# Shaping a nanobody against phosphoenolpyruvate--glycerone phosphotransferase

The starting design was a nanobody seated against a largely helical patch of a bacterial phosphoenolpyruvate--glycerone phosphotransferase. All structures and binding outcomes described here were predicted by computer rather than measured.

Target sequence: MISFVIVSHSQKLAEGVVELASQVKAETCKIVAAAGVNNPENPIGTDAIKIMQAVEEVFSPDGTIIFVDLGSAILSAETALDLLSSTMAKKVKICYAPLVEGTLSAVVAASAGDSMEAVLAEANSAADVKLSMSI

Starting nanobody: QVQLQESGGGLVQPGGSLRLSCAASGSIISDYITGWYRQPPGKQREWVATILRKGRTFYADSVKGRFAISRDNAKNTVYLQMNDLKPEDTAVYYCNAQNRYGNSWGQGTQVTVSS

Predicted complex (target, then binder):
């Protein structure tokens, strides 16, 4: 089953996303927050280590998806992938879908046993669903 | 323990170029994620550029298209090529190397851009 890591500059924001996802996910679907403290002296250091450790904690042979809130979190997520073993890194993807809507759509698809490709497609289409509801 | 020594700083006119070097000793630099940071006069240290162990590079918006980070594994050295230098690039430039266990800093090299 696909597992998830939620990355944000804000620990409260990441934990809130995990809380919402936990109401709709299967119990066996693993999801964890990996929000670091924003440290301007070491922007890639502590956050990347937290992300790497979170990925190792929830790692699934079926795959693990990292969601990010902002562009600066992308460097930390890419750094974390670089710190992982090559075997783990092959099974990990960074998803740039909207953090809240993308995560909720992804955990529903993952809970149904969908593949990495299908879960990513659901996550990436989340903004289109939101926009269609506004009309 | 990796030890880092920066060099190549100096005084340069606006529009000029410099190449900074970060020579590593005590460890193989390609085992580290490496980067450049700078501290402008009276400001906090800020991130400039990063090169991953796999060789992928990242840049701060203020330096994209003007600066290039690279690594020479044979010389155990990381470089920062700085082109089209501006007065706002005046700072002490620091090299950083990080792995799973922590990070190491160089002593810094001064870059001054003035007419």
């Amino acid at each position: 089953m696909i597992s998830f890591v939620i990355v944000s500059h804000s620990q409260k924001l990441a934990e809130g996303v995990v809380e919402l996802a936990s109401q709709v996910k299967a119990e066996t679907c693993k999801i964890v927050a990996a929000a670091g403290v924003n440290n301007p002296e070491n922007p890639i250091g502590t956050d990347a280590i937290k992300i790497m450790q979170a990925v190792e904690e929830v790692f699934s042979p079926d795959g693990t998806i990292i969601f990010v809130d902002l562009g600066s979190a992308i460097l930390s997520a890419e750094t974390a992938l670089d710190l992982l073993s090559s075997t783990m890194a092959k099974k990990v993807k960074i998803c740039y879908a909207p953090l809240v809507e993308g995560t909720l759509s992804a955990v529903v698809a993952a809970s149904a046993g969908d593949s990495m490709e299908a879960v990513l497609a659901e996550a990436n289409s989340a903004a289109d669903v939101k926009l269609s509801m506004s009309i | 323990q990796v030890q880092l020594q920066e060099s190549g700083g100096g005084l340069v006119q606006p529009g000029g170029s410099l190449r900074l070097s970060c020579a590593a000793s005590g460890s193989i630099i390609s085992d580290y994620i490496t980067g450049w940071y700078r501290q402008p006069p009276g400001k906090q240290r800020e991130w400039v550029a990063t090169i991953l162990r796999k060789g992928r590079t990242f840049y701060a918006d203020s330096v994209k298209g003007r600066f290039a980070i690279s690594r020479d594994n044979a010389k155990n050295t990381v470089y920062l090529q700085m082109n089209d230098l501006k007065p706002e690039d005046t700072a002490v430039y620091y090299c950083n190397a990080q792995n799973r266990y922590g990070n190491s800093w160089g002593q810094g090299t001064q870059v001054t851009v003035s007419s």

Numbering runs sequentially along each chain, not by an antibody scheme. In the binder's CDR2 loop, Leu52, Arg53 and Lys54 gathered around target Asp82, while Arg56 paired with target Glu78. The binder's Ile33, Trp47 and Phe58 lay along the same helix. From CDR3, Gln98 hydrogen-bonded to target Gly45 and Arg100 reached target Met52 and Glu56. This design was the first lead.

## 1. I33V, T50R, R53H, R100H

Binder Ile33 rested on target Thr79 and Leu83, and Thr50 had no stable partner. Arg53 and Arg100 formed salt bridges with target Asp82 and Glu56, respectively. The modelled interface deteriorated sharply, leaving no reliable pose. Histidine is shorter than arginine and mostly neutral, so it probably sustained neither bridge.

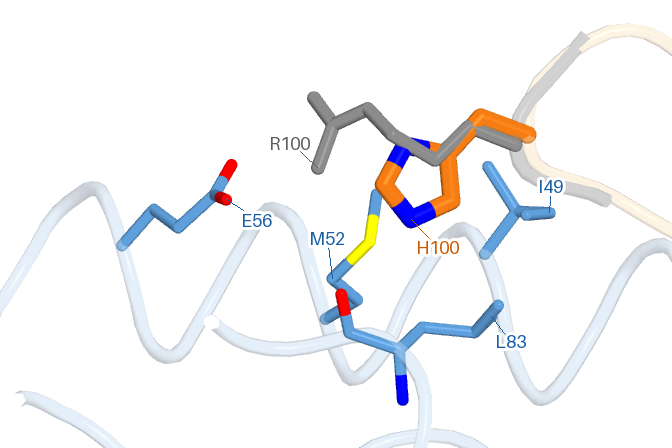
R100H overlaid on the earlier pose near target Met52 and Glu56, with the old side chain gray, the new one orange and target residues blue. Throughout, dashed lines are the polar contacts of just the one model drawn; the text follows the consensus of the predictions, so the two can differ.

## 2. I33V, K54R

Binder Ile33 lay against target Thr79 and Leu83, while Lys54 offered target Asp82 only a backbone hydrogen bond. The modelled interface improved, and this candidate became the current lead. Val33 preserved the packing. Arg54 kept the hydrogen bond and added packing and a salt bridge with Asp82, suggesting that its broad guanidinium group met the carboxylate better.

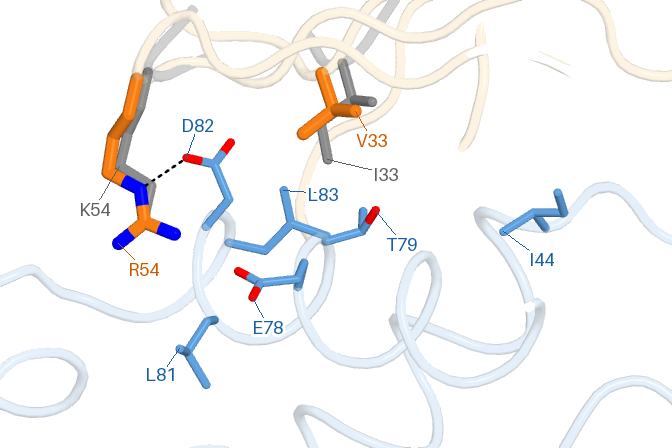
I33V and K54R beside target Thr79, Asp82 and Leu83.

## 3. F58M, Q98L, N103Q

Binder Phe58 covered target Leu75 and Glu78, Gln98 leaned on target Gly45, and Asn103 grazed target Thr46. Together the mutations improved the modelled interface, and all were carried forward. Leu98 reached target Ile49 and Leu83 as well as Gly45, Met58 retained only target Leu75, and Gln103 stayed peripheral. Binder Thr50 lost its packing against Leu75. Placing leucine between nonpolar side chains was the likeliest benefit, though it was not tested alone.

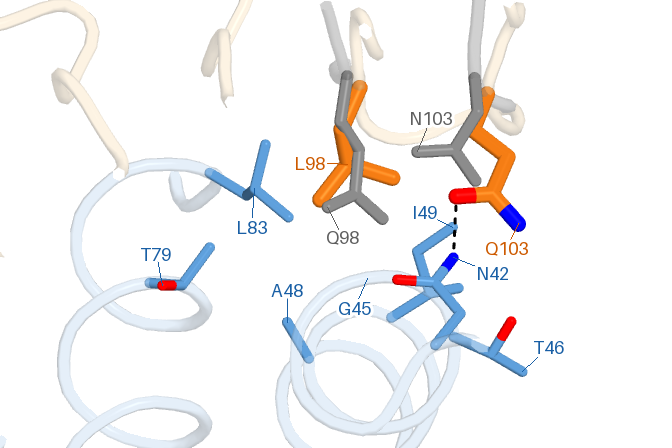
Q98L and N103Q near target Gly45, Thr46, Ile49 and Leu83.

## 4. R53W, Q103S

Binder Arg53 held target Asp82 through a salt bridge and hydrogen bonds, and also bonded to the backbone of target Leu84. Gln103 only brushed target Gly45 and Thr46. A large deterioration of the modelled interface followed, with no dependable placement. Since Gln103 touched so little, the probable cause was tryptophan, which cannot reproduce arginine's charge or hydrogen bonding.

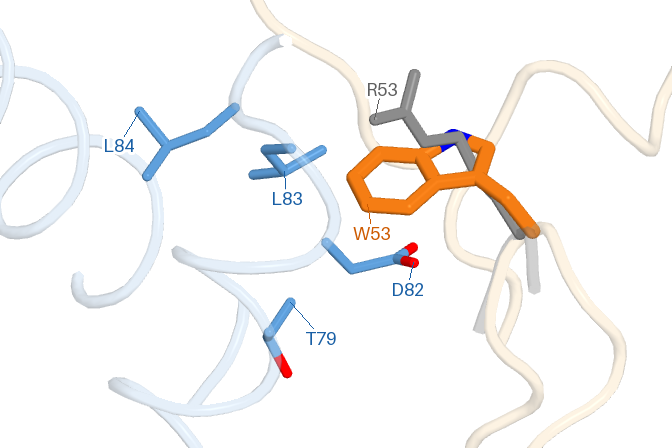
R53W superimposed on the earlier pose beside target Asp82, Leu83 and Leu84.

## 5. R54K, L98E

Binder Arg54 paired with target Asp82, and Leu98 sat among target Gly45, Ile49 and Leu83. The modelled interface deteriorated, so the current lead stood. Both new side chains made only glancing contacts, the pose shifted, and binder Arg53 lost its bond to target Leu84. Glutamate probably suited the nonpolar patch poorly, and the missing salt bridge may have added to the cost.

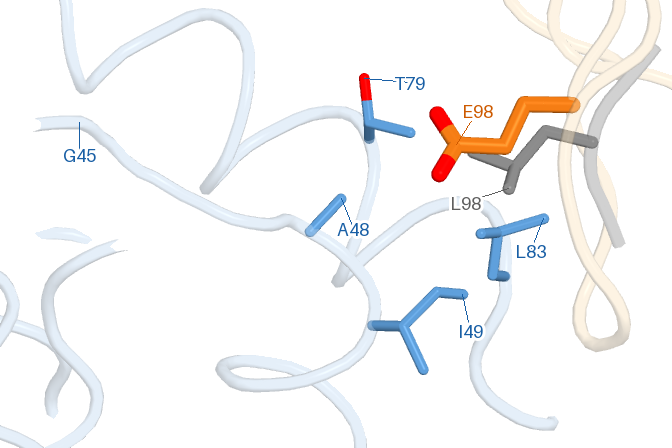
L98E among target Gly45, Ala48, Ile49 and Leu83.

## 6. R53W, R56H, N99Y, R100N

The binder's Arg53, Arg56 and Arg100 were paired with target Asp82, Glu78 and Glu56, while Asn99 skimmed target Ile49 and Leu83. The modelled interface deteriorated severely, and no credible pose emerged. Removing so much positive charge opposite an acidic surface was a plausible cause.

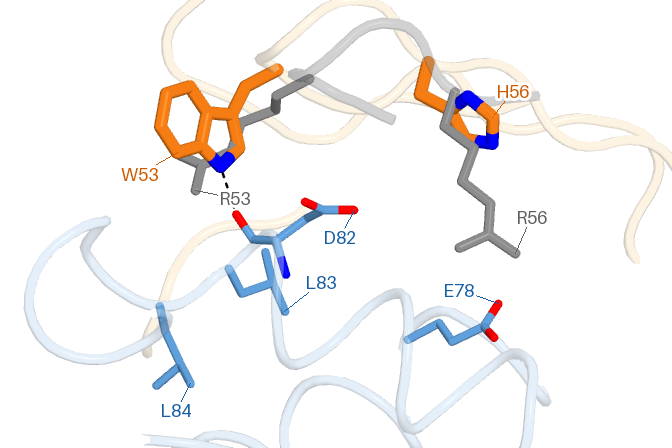
R53W and R56H with target Glu78, Asp82, Leu83 and Leu84.

## 7. V33I, R56G, N99S, G102E

Binder Val33 contacted target Thr79, Asp82 and Leu83, and Arg56 bridged to target Glu78. Asn99 and Gly102 both lightly touched target Ile49. Here the modelled interface deteriorated, and the candidate was dropped. Ile33 and Ser99 kept their predecessors' contacts, whereas Gly56 and Glu102 had no lasting ones. The lost salt bridge was the most visible difference, but the contacts did not establish it as the cause.

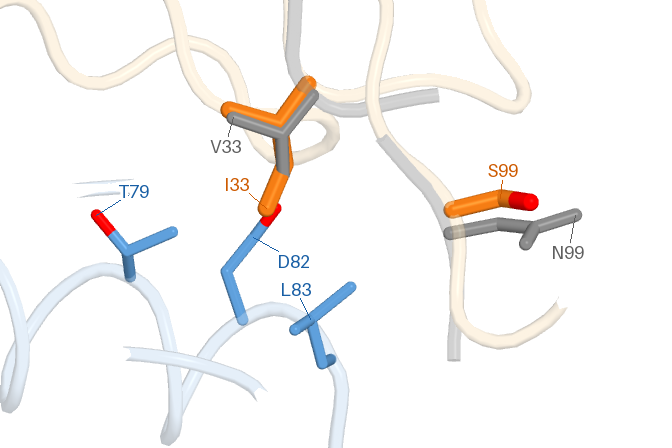
V33I and N99S near target Thr79, Asp82 and Leu83.

## 8. V33I, M58P, N99T

Binder Val33 sat on target Thr79, Asp82 and Leu83, Met58 covered target Leu75, and Asn99 grazed target Ile49 and Leu83. The result was a steep deterioration of the modelled interface, without a trustworthy pose. Proline was the main suspect, since it lacks a backbone NH and can distort a beta strand.

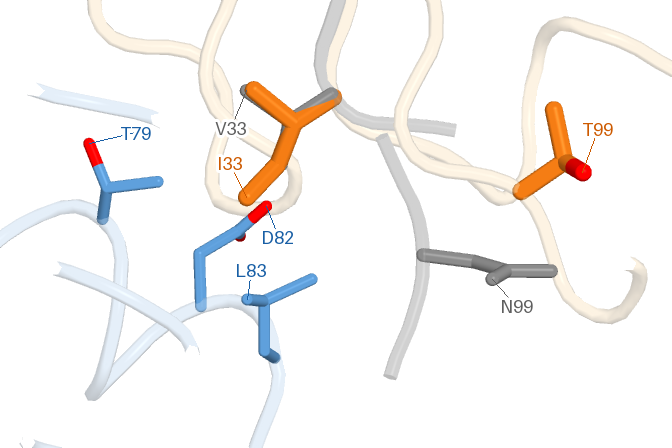
V33I and N99T laid over the earlier pose by target Thr79, Asp82 and Leu83.

## 9. V33A, R54P, L98I, R100H

Binder Val33 and Leu98 shared target Leu83, while Arg54 and Arg100 paired with target Asp82 and Glu56. The modelled interface deteriorated greatly, and the nanobody could not be placed with confidence. Losing both charges while reshaping the nonpolar contacts probably removed too much support.

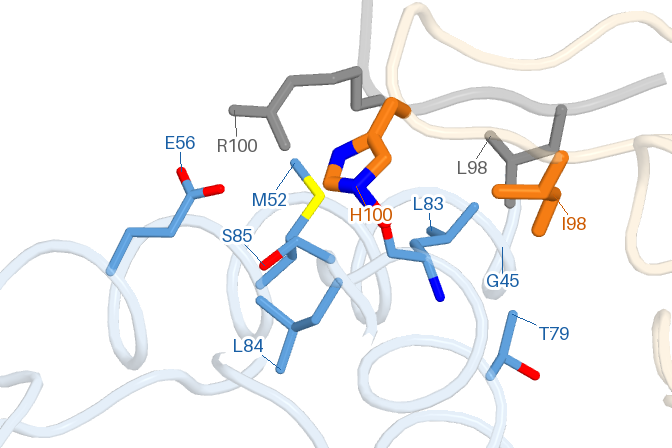
L98I and R100H with target Gly45, Met52, Glu56 and Leu83.

## 10. R53L, R54G, N99G, R100N

Binder Arg53 and Arg54 converged on target Asp82, Asn99 brushed target Ile49 and Leu83, and Arg100 met target Met52 and Glu56. These mutations made the modelled interface deteriorate drastically, with no convincing pose. None of the replacements could form a salt bridge, and the glycines may also have loosened the loops.

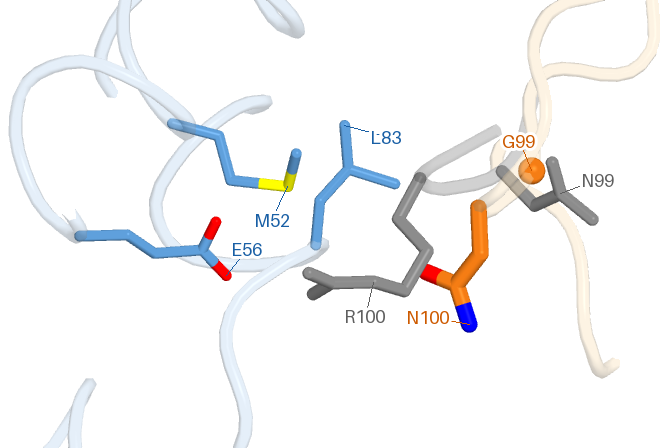
R100N and N99G mapped onto the earlier pose near target Met52, Glu56 and Leu83.

## 11. T50L, R53G, R100I

Binder Thr50 scarcely reached target Ile44, whereas Arg53 and Arg100 engaged target Asp82 and Glu56. The modelled interface deteriorated markedly and its geometry became uncertain. Added nonpolar bulk apparently could not replace the charged contacts.

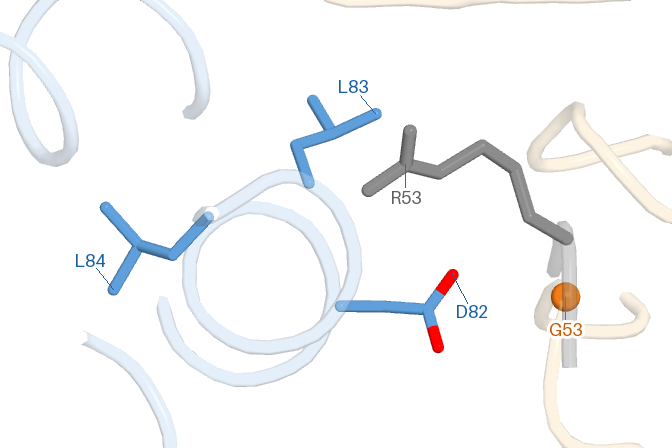
R53G beside target Asp82, Leu83 and Leu84.

## 12. V33K, L98P

Binder Val33 and Leu98 both pressed on target Leu83, with Leu98 extending to target Gly45 and Ile49. Deterioration of the modelled interface was severe, and no reliable pose remained. Lysine probably put charge into a snug site, while proline may have bent CDR3. Every arginine was still present, so those alone appeared insufficient.

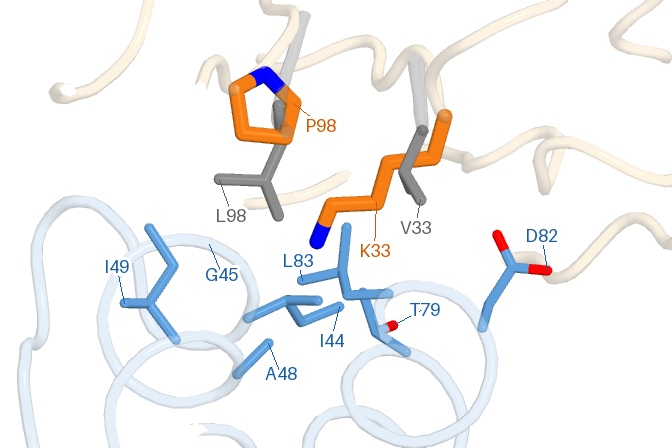
V33K and L98P overlaid on the earlier pose among target Gly45, Ile49, Thr79 and Leu83.

## 13. D31E, L52F, R56G, N99S

Binder Asp31 had no regular partner, Leu52 touched target Asp82, Arg56 paired with target Glu78, and Asn99 skimmed target Ile49 and Leu83. The modelled interface improved, making this candidate the current lead.

Phe52 spread across target Glu78, Thr79 and Asp82, and binder Met58 gained contact with Glu78. Glu31 and Gly56 made no steady contacts, and Ser99 remained marginal. Broader packing may have offset the lost salt bridge, but no single mutation could be credited. R56G and N99S had also appeared in candidate 7, so their company evidently mattered.

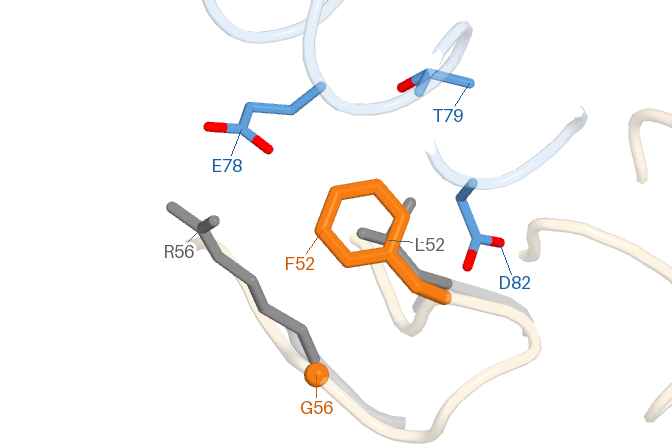
L52F and R56G against target Glu78, Thr79 and Asp82.

## 14. G56R, G102E, Q103E

Binder Gly56 had no stable contact, Gly102 grazed target Ile49, and Gln103 brushed target Asn42, Gly45 and Thr46. The modelled interface was essentially unchanged, and the current lead stayed. Arg56 restored the bridge to target Glu78, but neither new glutamate found a partner. Binder Tyr37 and Leu98 also lost contact with target Ile44 and Gly45, respectively. Either gains and losses cancelled, or the bridge mattered little.

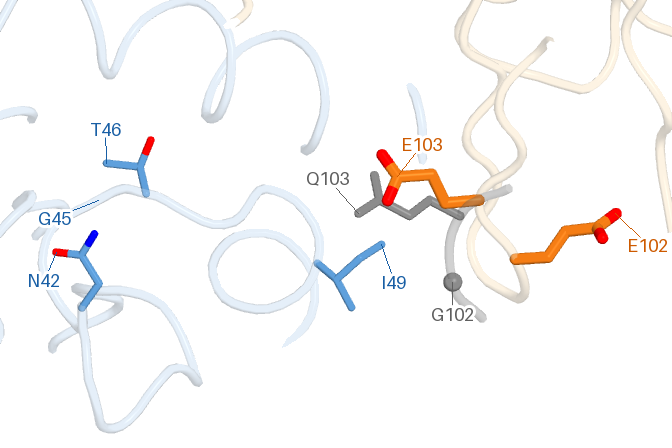
Q103E and G102E near target Asn42, Gly45, Thr46 and Ile49.

## 15. I28P, E31D, F52L, T57L

Of these binder residues, only Phe52 consistently touched the target, at Glu78, Thr79 and Asp82. The modelled interface held about level, and the mutations were not adopted. Leu52 kept only the Asp82 contact, and the other positions remained unengaged. The ring's extra packing therefore seemed dispensable, leaving the gain in candidate 13 without a clear explanation.

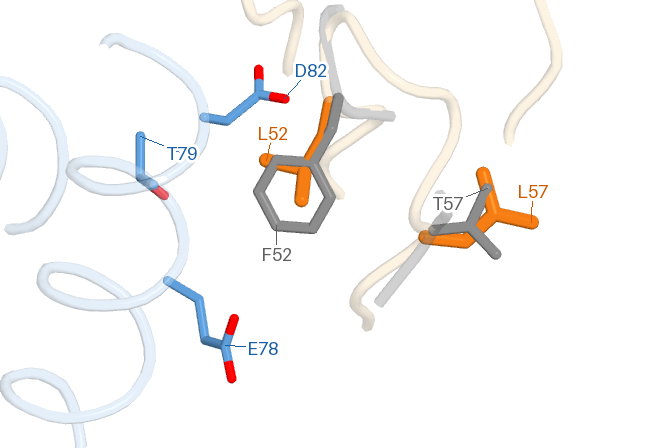
F52L and T57L with target Glu78, Thr79 and Asp82.

## 16. R53Y, R54K, L98I, R100F

Binder Arg53 and Arg54 both bonded to target Asp82 and the backbone of Leu84. Leu98 lay on target Gly45, Ile49 and Leu83, and Arg100 on target Met52 and Glu56. The modelled interface deteriorated heavily, yielding no dependable pose. Aromatic rings offer size without positive charge, and presumably served the target's carboxylates poorly.

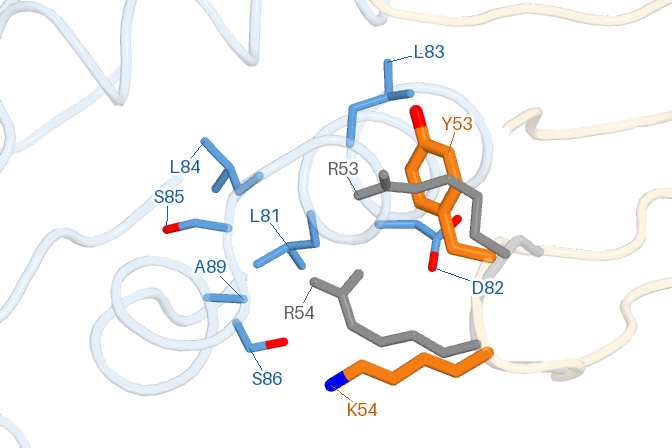
R53Y and R54K superimposed on the earlier pose near target Asp82, Leu83 and Leu84.

## 17. T50D, R54W, S99I

Binder Thr50 just reached target Leu75, Arg54 bonded to target Asp82 and Leu84, and Ser99 lightly met target Ile49 and Leu83. The modelled interface deteriorated substantially, with no credible placement. Tryptophan could not keep the salt bridge, and aspartate may have been unwelcome near an already acidic helix.

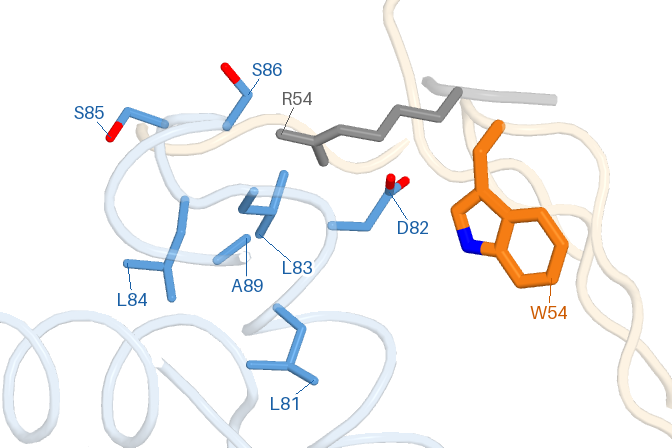
R54W beside target Asp82, Leu83 and Leu84.

## The resulting design and its lessons

Candidate 13 was the best overall, carrying D31E, I33V, L52F, K54R, R56G, F58M, Q98L, N99S and N103Q. Its modelled interface was greatly improved over the start, although predicted with only moderate confidence.

Final nanobody: QVQLQESGGGLVQPGGSLRLSCAASGSIISEYVTGWYRQPPGKQREWVATIFRRGGTMYADSVKGRFAISRDNAKNTVYLQMNDLKPEDTAVYYCNALSRYGQSWGQGTQVTVSS

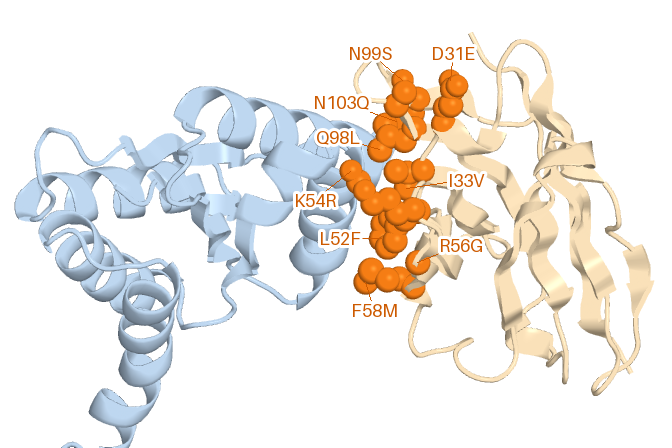
The whole final complex, with the target pale blue, the binder pale orange and side chains that differ from the start as orange spheres.

The predictions favored arginine at binder positions 53 and 54, where it engaged target Asp82 and the backbone at the helix end, and at position 100, facing target Met52 and Glu56. Every candidate that replaced Arg53 or Arg100 deteriorated sharply, though always alongside other mutations. The bridge from binder position 56 to target Glu78 appeared optional.

They also favored nonpolar packing: binder Val33 on target Thr79 and Leu83, Leu98 between target Ile49 and Leu83, and Met58 on target Leu75. Binder position 52 accepted phenylalanine or leucine. The framework's Tyr37 and Trp47 covered target Ile44 and Leu75 but were never varied.

The changes to avoid, judging from combined mutations, were removing the key arginines, placing charge at binder positions 33, 50 or 98, and putting proline at 54, 58 or 98.